The target is the doublecortin domain of mouse retinitis pigmentosa 1-like 1 protein.

Target sequence, whose residues carry no prefix: KKITFLKRGDPQFAGVRLAVHQRTFKTFSSLMDELSQRMPLSFGVRSVTTPRGLHGLSALEQLQDGGCYLCSDRKPPKTSREPGR

Starting antibody Fv, with heavy (H:) and light (L:) chains each numbered sequentially: VH: EVQLLESGGGLVQPGGSLRLSCAASGFTISDDTMSWVRQAPGKGLEWVSSINPGDGSTYYADSVKGRFTISRDNSKNTLYLQMNSLRAEDTAVYYCARRRPFRKSPNGGMDVWGQGTTVTVSS VL: QAVLTQPASLSASPGASASLTCTLRSGFDVGQYQMYWYQQKPGSPPQYLLRYFTDSVKQQGSGVPSRFSGSKDASANAGILLISGLQSEDEADYYCMIIDLTKYVFGGGTKLTVL

Here is the predicted structure of the unmutated complex.
Amino acid sequence: KKITFLKRGDPQFAGVRLAVHQRTFKTFSSLMDELSQRMPLSFGVRSVTTPRGLHGLSALEQLQDGGCYLCSDRKPPKTSREPGR
Amino acid sequence: EVQLLESGGGLVQPGGSLRLSCAASGFTISDDTMSWVRQAPGKGLEWVSSINPGDGSTYYADSVKGRFTISRDNSKNTLYLQMNSLRAEDTAVYYCARRRPFRKSPNGGMDVWGQGTTVTVSS
Amino acid sequence: QAVLTQPASLSASPGASASLTCTLRSGFDVGQYQMYWYQQKPGSPPQYLLRYFTDSVKQQGSGVPSRFSGSKDASANAGILLISGLQSEDEADYYCMIIDLTKYVFGGGTKLTVL
Repeated sequence: KKITFLKRGDPQFAGVRLAVHQRTFKTFSSLMDELSQRMPLSFGVRSVTTPRGLHGLSALEQLQDGGCYLCSDRKPPKTSREPGR
Repeated sequence: EVQLLESGGGLVQPGGSLRLSCAASGFTISDDTMSWVRQAPGKGLEWVSSINPGDGSTYYADSVKGRFTISRDNSKNTLYLQMNSLRAEDTAVYYCARRRPFRKSPNGGMDVWGQGTTVTVSS
Repeated sequence: QAVLTQPASLSASPGASASLTCTLRSGFDVGQYQMYWYQQKPGSPPQYLLRYFTDSVKQQGSGVPSRFSGSKDASANAGILLISGLQSEDEADYYCMIIDLTKYVFGGGTKLTVL
């Protein structure tokens, strides 16, 4: 899957385009680690959401080929779970 | 108080096997990314392998893939590196290191290292 | 495949500044990576110094003096470790690192001599 990741609140950031498949990322946590290496967020990527920020993602199978998703260093809600764990 | 202690290094012949251990204290190894990094005599640092927190996904440098296996025993809070089919170029000091993911720490780097254990592969 | 290249050695006088470069192979953009720096003294394991992405996204390691700082030179596709006000204890090997596609890439290291 080829996926575009954008930085929430920064339209000047061009985004990160990654080929997401099991050879590269075995878990959603490993994807979030890679995004944290590639995205200028002070506390790394803490959430990945649909473009309007309404639905959080936590598993690689939730990502659609050609999809576009929003990354943020905002803390997940208190009842949320670690993405891809 | 956070400490890592490697052991199990030694002299081994080419084609042989060796298992390194890294005992952790002051933190739970399954919470963080644990890595092996080696340094050949007079040379720089080379990443060998990592094991991720939680589910224990593993990653390897191309130079060791298929020959080395990283693992951990959470009940003993100990990281392992099983090294098979050893070659002369595997001769190095082997360090274990901890990296906390950004979600848990602002540094994101390898912030705790052990003292290293020496592996010598020689006929 | 990402590769980081550092000069093998650098010398500078006490009180001066040293600028240690870490060049990322062409085809990769240094501006798209967290760059990590480590110090290693003889007989000791490496110690984490700092990371740098941008001036607003960076972090100093615990206990690391403020005279150590990171930056980038986009035209050279390189990260830079600046050490100002050099002291004799700054004599050490310095390594840069990035994480790319779950793999850790270290530079070859620079031996800094303070004379």

All structures and binding effects described here are computed, not measured.

Q: What's the likely effect of D to H at position L:100? This CDR-L3 aspartate lies near the target's E34, which is also negative.

A: Likely a slight gain in binding. The histidine only grazes E34 and R38, so the benefit probably comes from relieving repulsion between the acids. This candidate becomes the incumbent, the best design so far and the base for further replacements.

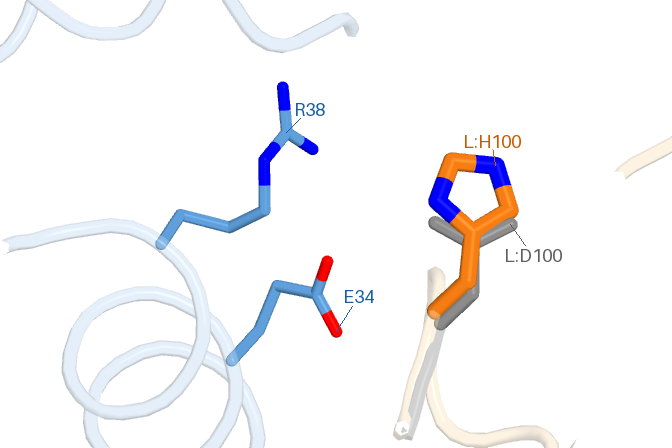
D to H at position L:100, with the old side chain gray, the new one orange and target residues E34 and R38 blue. In every panel, a dashed line is a polar contact in that particular model; the text goes by what most predictions agree on, which may be fewer bonds.

Q: Is binding preserved with V to H at position L:57, where the CDR-L2 valine rests against the target's loop residues P40 and L41?

A: No, predicted binding is slightly reduced, and the valine stays. Histidine keeps those contacts, reaches S42 and hydrogen-bonds to the P40 backbone. However, the H:R99 salt bridge to D33 disappears, as do hydrogen bonds from L:R51 to S42 and L:T102 to E34. Fitting the larger ring may unsettle the wider interface.

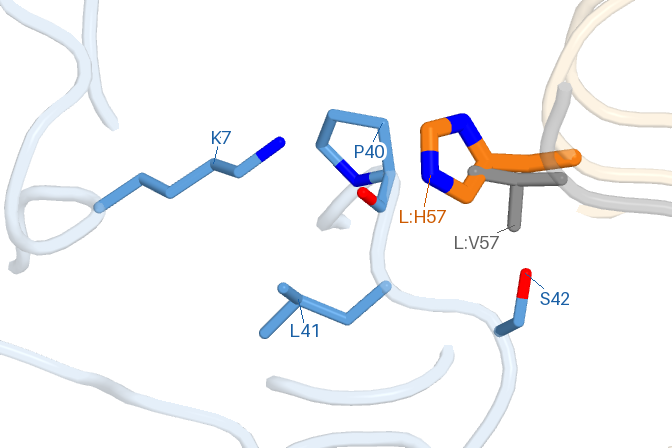
V to H at position L:57, beside target residues P40, L41 and S42.

Q: Does I to Y at position L:99 make the antibody bind more tightly or more loosely than the incumbent? This CDR-L3 isoleucine touches Q37 on the target's helix.

A: Neither; it is predicted to bind about as well, and the incumbent stands. Tyrosine spreads across D33, E34 and Q37. The site seems to have room for a larger neutral residue without rewarding the extra contact.

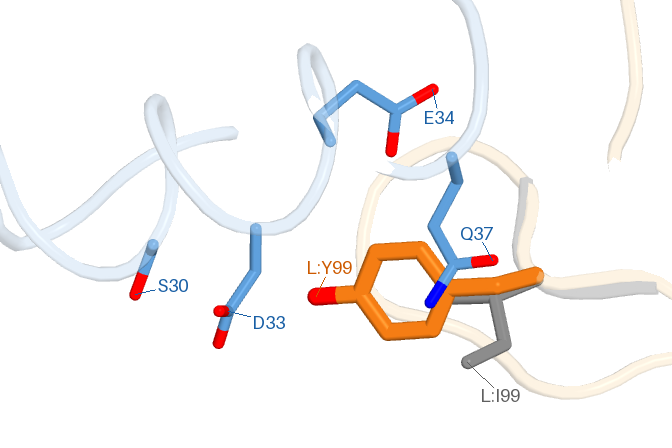
I to Y at position L:99, with target residues D33, E34 and Q37.

Q: Does T to G at position L:102 weaken or strengthen the grip? This CDR-L3 threonine lies against F25, and its backbone hydrogen-bonds to E34.

A: Neither, the modelled grip is essentially unchanged, and the threonine is retained. Glycine only brushes E34. In the heavy chain, H:D55 gains contact with T27 and H:P106 with F43, while bonds to K26, S30 and D33 are lost. These shifts may offset one another in this particular candidate.

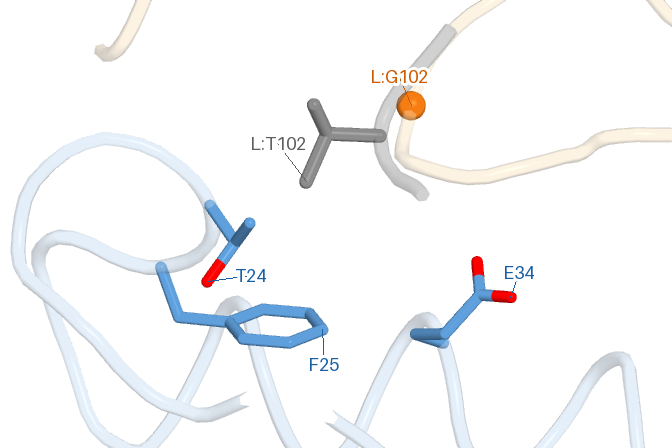
T to G at position L:102, near target residues T24, F25 and E34.

Q: What happens to binding if we go with L to F at position L:101? This CDR-L3 leucine touches T24 and hydrogen-bonds through its backbone to E34.

A: Predicted binding gets slightly weaker, so the leucine stays. Phenylalanine keeps the backbone bond and covers L18, T24, F25 and E34. Some contacts form elsewhere, but hydrogen bonds from H:Y59 to S30 and L:Q32 to R38 vanish. The ring may win its broader footprint by nudging the antibody out of position.

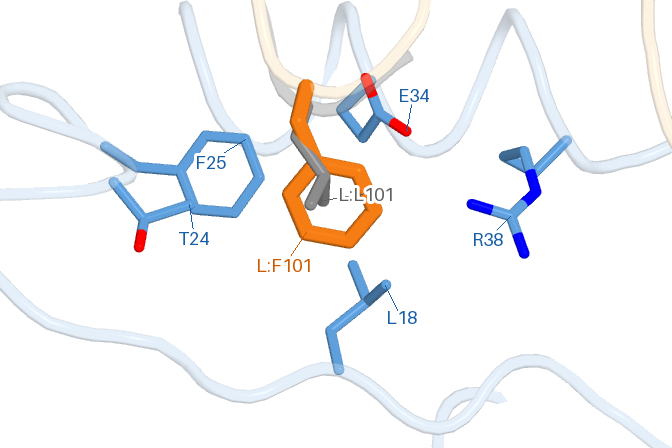
L to F at position L:101, among target residues L18, T24, F25 and E34.

Q: What's the likely effect of R to A at position H:99, where the CDR-H3 arginine forms a salt bridge with D33?

A: Likely no real change, and the incumbent remains. Alanine makes no lasting contact with the target, but H:R103 now reaches S29 and M32, which may compensate. A salt bridge can also be worth little overall, because both charges give up water to form it.

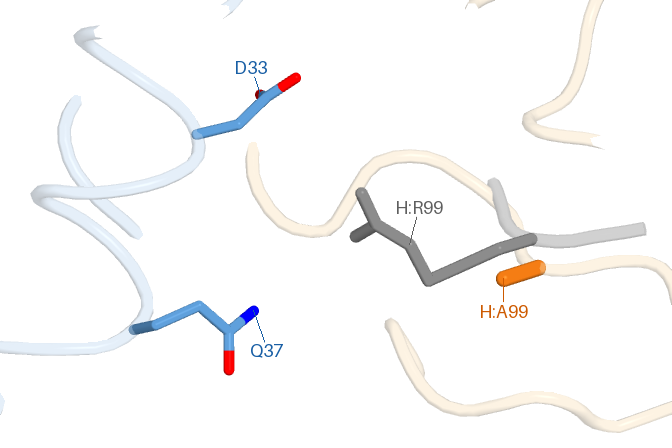
R to A at position H:99, with target residues D33 and Q37.

Q: Is binding preserved with F to M at position L:53? This CDR-L2 phenylalanine covers R38, M39 and P40, where the target's helix runs into a loop.

A: Preserved and improved, by prediction, and this candidate becomes the incumbent. Methionine covers the same residues, while L:Q34 gains a hydrogen bond to the S36 backbone and L:R51 loses its bond to S42. A flexible side chain may settle more easily in this setting, though the contacts offer no clear explanation.

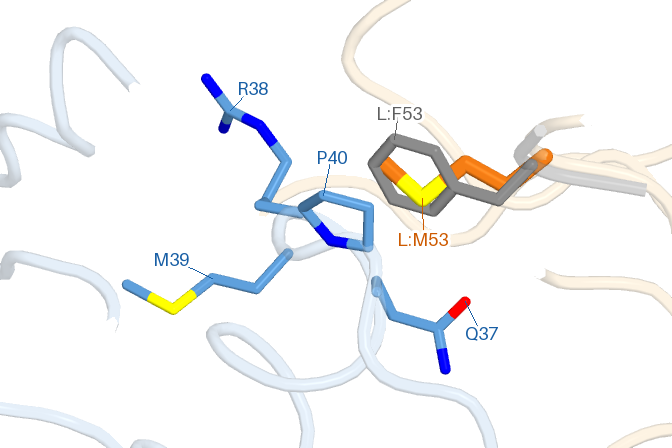
F to M at position L:53, against target residues R38, M39 and P40.

Q: Does M to L at position H:110 give tighter or looser binding than the incumbent? This CDR-H3 methionine has no persistent contact with the target.

A: Neither; computed binding is about the same, and the replacement is set aside. Leucine does not engage the target either. A conservative exchange away from the interface plausibly matters little, despite some shuffling of contacts elsewhere.

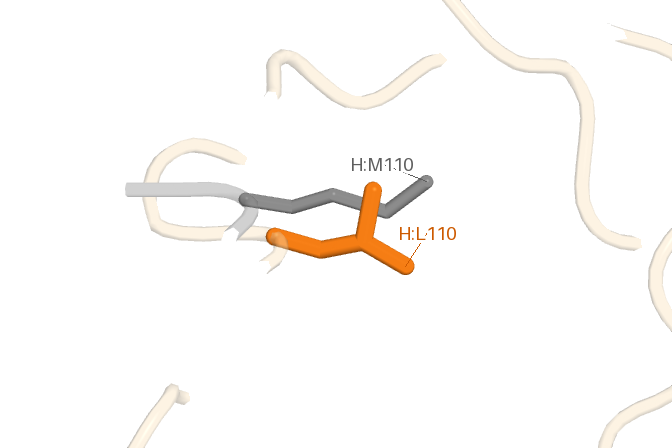
M to L at position H:110, with no target residue near enough to show.

Q: Does V to L at position L:57 weaken or strengthen the grip? The valine sits against P40 and L41.

A: It weakens the predicted grip, and the valine is kept. Leucine extends to S42, but neighbouring L:S56 loses its backbone hydrogen bond to that residue, and the D33 salt bridge passes from H:R99 to H:R103. Since histidine also fares worse here, added bulk seems a likelier problem than polarity.

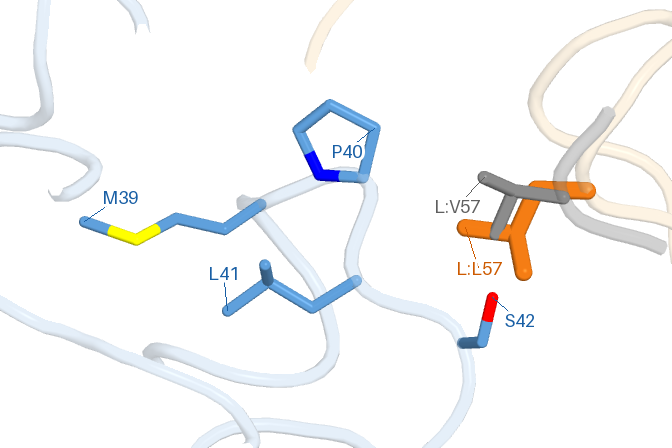
V to L at position L:57, beside target residues P40, L41 and S42.

Q: What happens to binding if we go with I to E at position L:99, where the isoleucine leans on Q37?

A: Binding is predicted to get weaker, so the incumbent holds. Glutamate still touches Q37 but brings a negative charge close to E34, and bonds to S30, D33 and R38 are lost elsewhere. Repulsion is the probable cause, since the larger but neutral tyrosine is tolerated.

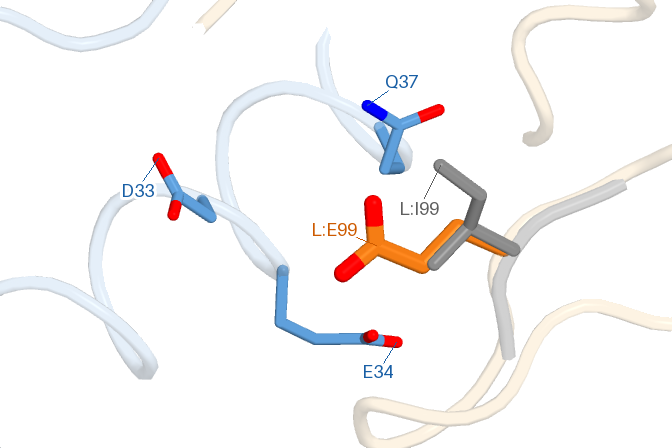
I to E at position L:99, facing target residues D33, E34 and Q37.

Q: What's the likely effect of N to H at position H:52? In the incumbent, this CDR-H2 asparagine hydrogen-bonds to S30 on the helix.

A: Likely no real change, and the asparagine stays. Histidine keeps the hydrogen bond and also rests against S30. Both side chains can donate and accept hydrogen bonds, so they appear to do the same job.

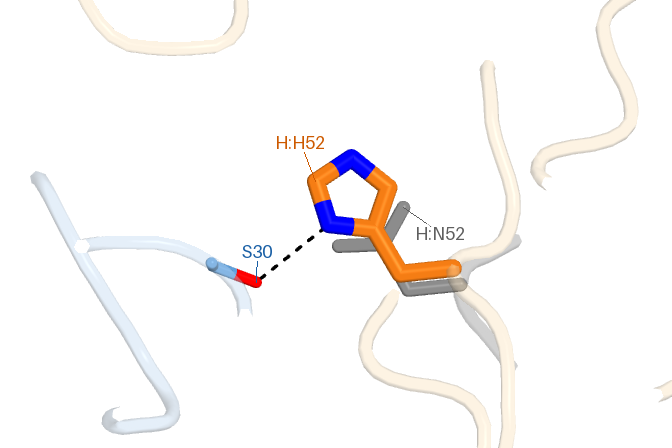
N to H at position H:52, next to target residue S30.

Q: Is binding preserved with F to Y at position H:102? This CDR-H3 ring nestles among S36, Q37, F43 and G44.

A: Yes, essentially preserved in the prediction, and the incumbent is unchanged. Tyrosine stays against S36, F43 and G44 and adds hydrogen bonds to D33 and Q37. Those bonds may only repay the cost of taking its hydroxyl out of water.

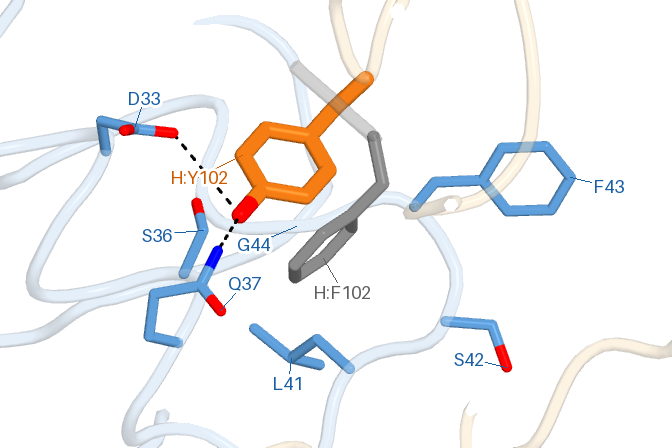
F to Y at position H:102, among target residues D33, S36, Q37, F43 and G44.

Q: With T to Y at position H:33, does the antibody bind more tightly or more loosely? This CDR-H1 threonine makes no consistent contact with the target.

A: More tightly, by prediction, and the candidate takes over as incumbent. Tyrosine reaches the target's D33, while H:P106 meets F43 and L:R51 regains its hydrogen bond to the S42 backbone. The long aromatic side chain probably fills a gap that threonine cannot span.

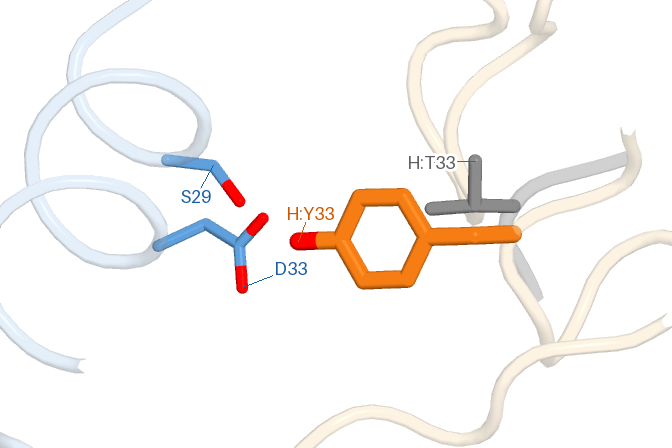
T to Y at position H:33, with target residues S29 and D33.

Q: With L:M53 and H:Y33 now in place, does I to Y at position L:99 weaken or strengthen the grip? The isoleucine still touches Q37.

A: Neither, the computed grip is essentially unchanged, and the isoleucine remains. Tyrosine hydrogen-bonds to D33 and lies along E34 and Q37, but R38 loses a hydrogen bond with L:Q32 and its contact with L:M53. Gains and losses along the helix seem to cancel.

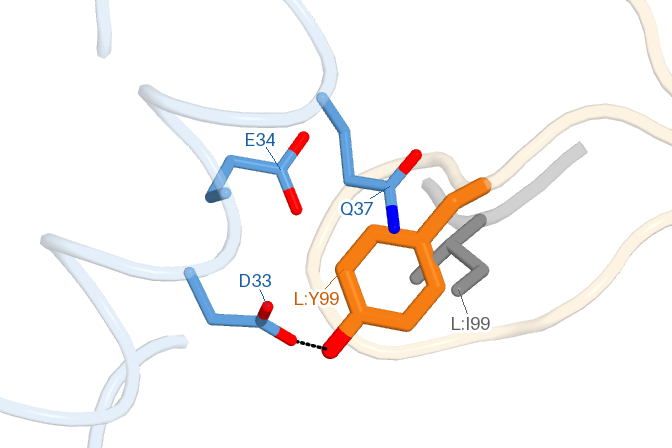
I to Y at position L:99, alongside target residues D33, E34 and Q37.

Q: What happens to binding if we go with M to F at position L:53, restoring the starting residue? The methionine lies over R38, M39 and P40.

A: Nothing really; predicted binding is roughly unchanged, and the methionine is carried forward. Phenylalanine touches the same residues, while L:Q34 loses a hydrogen bond to the M39 backbone. Methionine's earlier advantage is not evident alongside H:Y33, which suggests that it depends on the rest of the design.

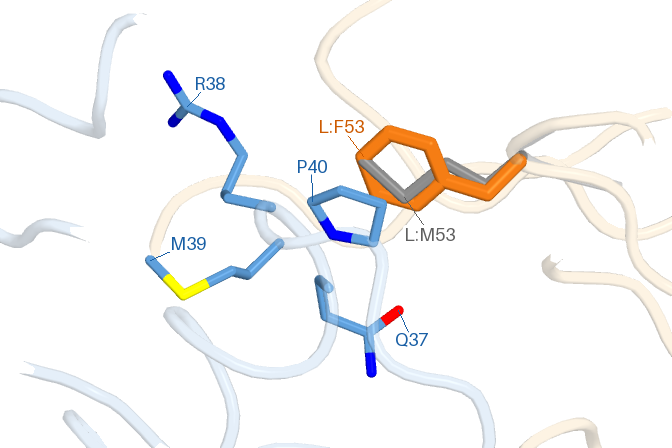
M to F at position L:53, against target residues R38, M39 and P40.

Q: What's the likely effect of S to G at position H:57, where the CDR-H2 serine sits against the target's loop residue K26?

A: Likely a loss in binding, so the serine stays. Glycine gives up the K26 contact, and a new hydrogen bond from H:D55 to S29 apparently does not make up for it. Removing the side chain may also leave the antibody loop floppier and costlier to hold in place.

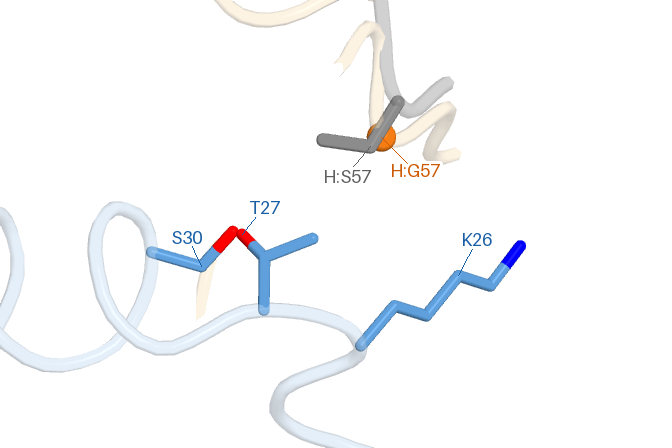
S to G at position H:57, near target residues K26, T27 and S30.

Q: Is binding preserved with S to T at position L:56? This CDR-L2 serine uses its backbone to hydrogen-bond to S42.

A: Yes, modelled binding is essentially preserved, and the incumbent stands. Threonine makes the same bond. Because the interaction runs through the main chain, an added methyl group probably has little bearing on it.

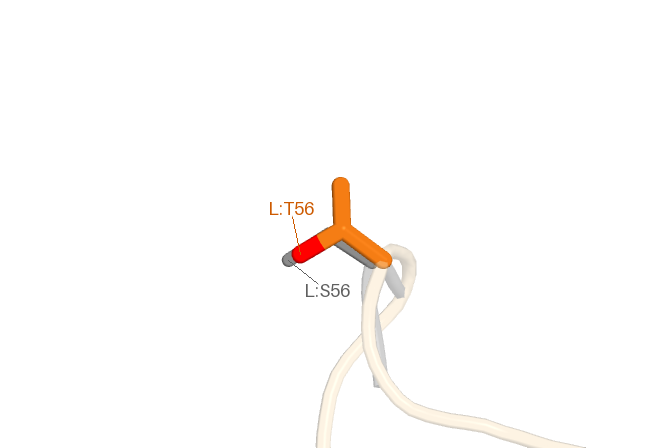
S to T at position L:56, with no target residue close enough to appear.

Q: In the present incumbent, does T to G at position L:102 give tighter or looser binding? Here the threonine rests against F25.

A: Looser, by prediction, and the threonine is kept. Glycine leaves F25 and only skims E34. Despite new contacts with T24 and S42 elsewhere, H:T58 and H:Y59 lose hydrogen bonds to K26, and H:D55 loses its bond to T27. The threonine may help seat this target loop against CDR-H2. The same replacement is neutral in an earlier incumbent, so tolerance need not carry over between designs.

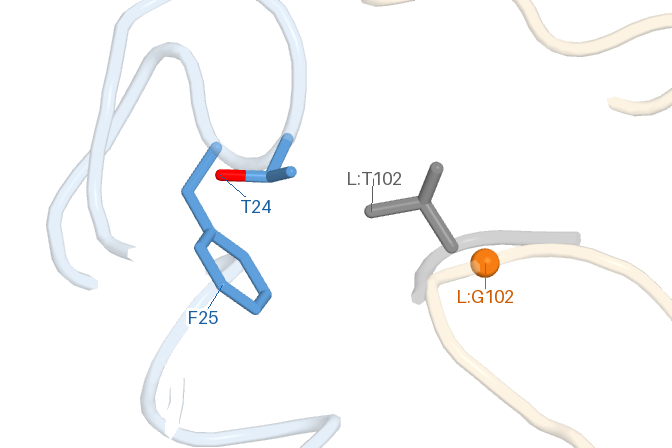
T to G at position L:102, beside target residues T24 and F25.

The best design overall combines D to H at position L:100, F to M at position L:53 and T to Y at position H:33. It is predicted to bind far better than the starting antibody, and its interface is modelled with confidence.

Final sequence: VH: EVQLLESGGGLVQPGGSLRLSCAASGFTISDDYMSWVRQAPGKGLEWVSSINPGDGSTYYADSVKGRFTISRDNSKNTLYLQMNSLRAEDTAVYYCARRRPFRKSPNGGMDVWGQGTTVTVSS VL: QAVLTQPASLSASPGASASLTCTLRSGFDVGQYQMYWYQQKPGSPPQYLLRYMTDSVKQQGSGVPSRFSGSKDASANAGILLISGLQSEDEADYYCMIIHLTKYVFGGGTKLTVL

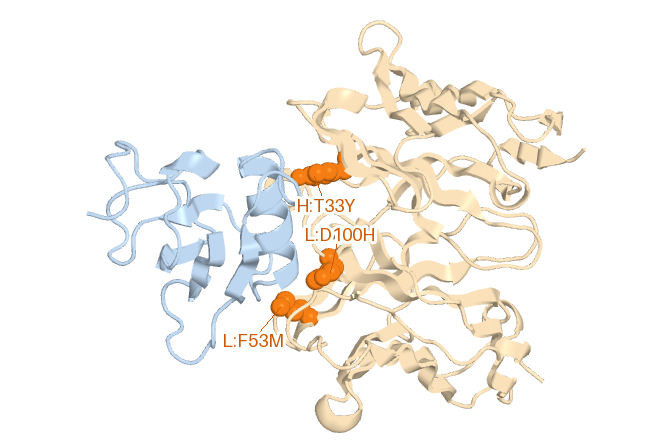
The whole final complex, with the target pale blue, the antibody pale orange and the side chains that differ from the start as orange spheres.

The predictions favor a binder that covers the target's helix from S29 to R38 and holds the loops on either side. Near E34 they favor non-acidic side chains: histidine over aspartate at L:100, and isoleucine or tyrosine over glutamate at L:99. At D33, an aromatic residue reaching in from H:33 helps, whereas the salt bridge from H:R99 appears dispensable where it is tested. L:Q32, L:Y33, L:Q34 and L:Y36 hold Q37 and R38 through hydrogen bonds and close contact, though no candidate varies them.

On the T24 to T27 loop, the predictions favor keeping serine at H:57 and threonine at L:102, with a slight preference for leucine over phenylalanine at L:101. H:D55, H:T58 and H:Y59 supply hydrogen bonds there, and either asparagine or histidine at H:52 serves nearby S30. On the M39 to G44 loop, they favor a compact valine at L:57, methionine or, in the final setting, phenylalanine at L:53, and either phenylalanine or tyrosine at H:102.

The changes to avoid, by these predictions, are negative charge beside E34, extra bulk at L:57 or L:101, and glycine where a small side chain meets F25 or K26. Touching more of the target does not by itself improve predicted binding, especially when existing hydrogen bonds are lost in exchange.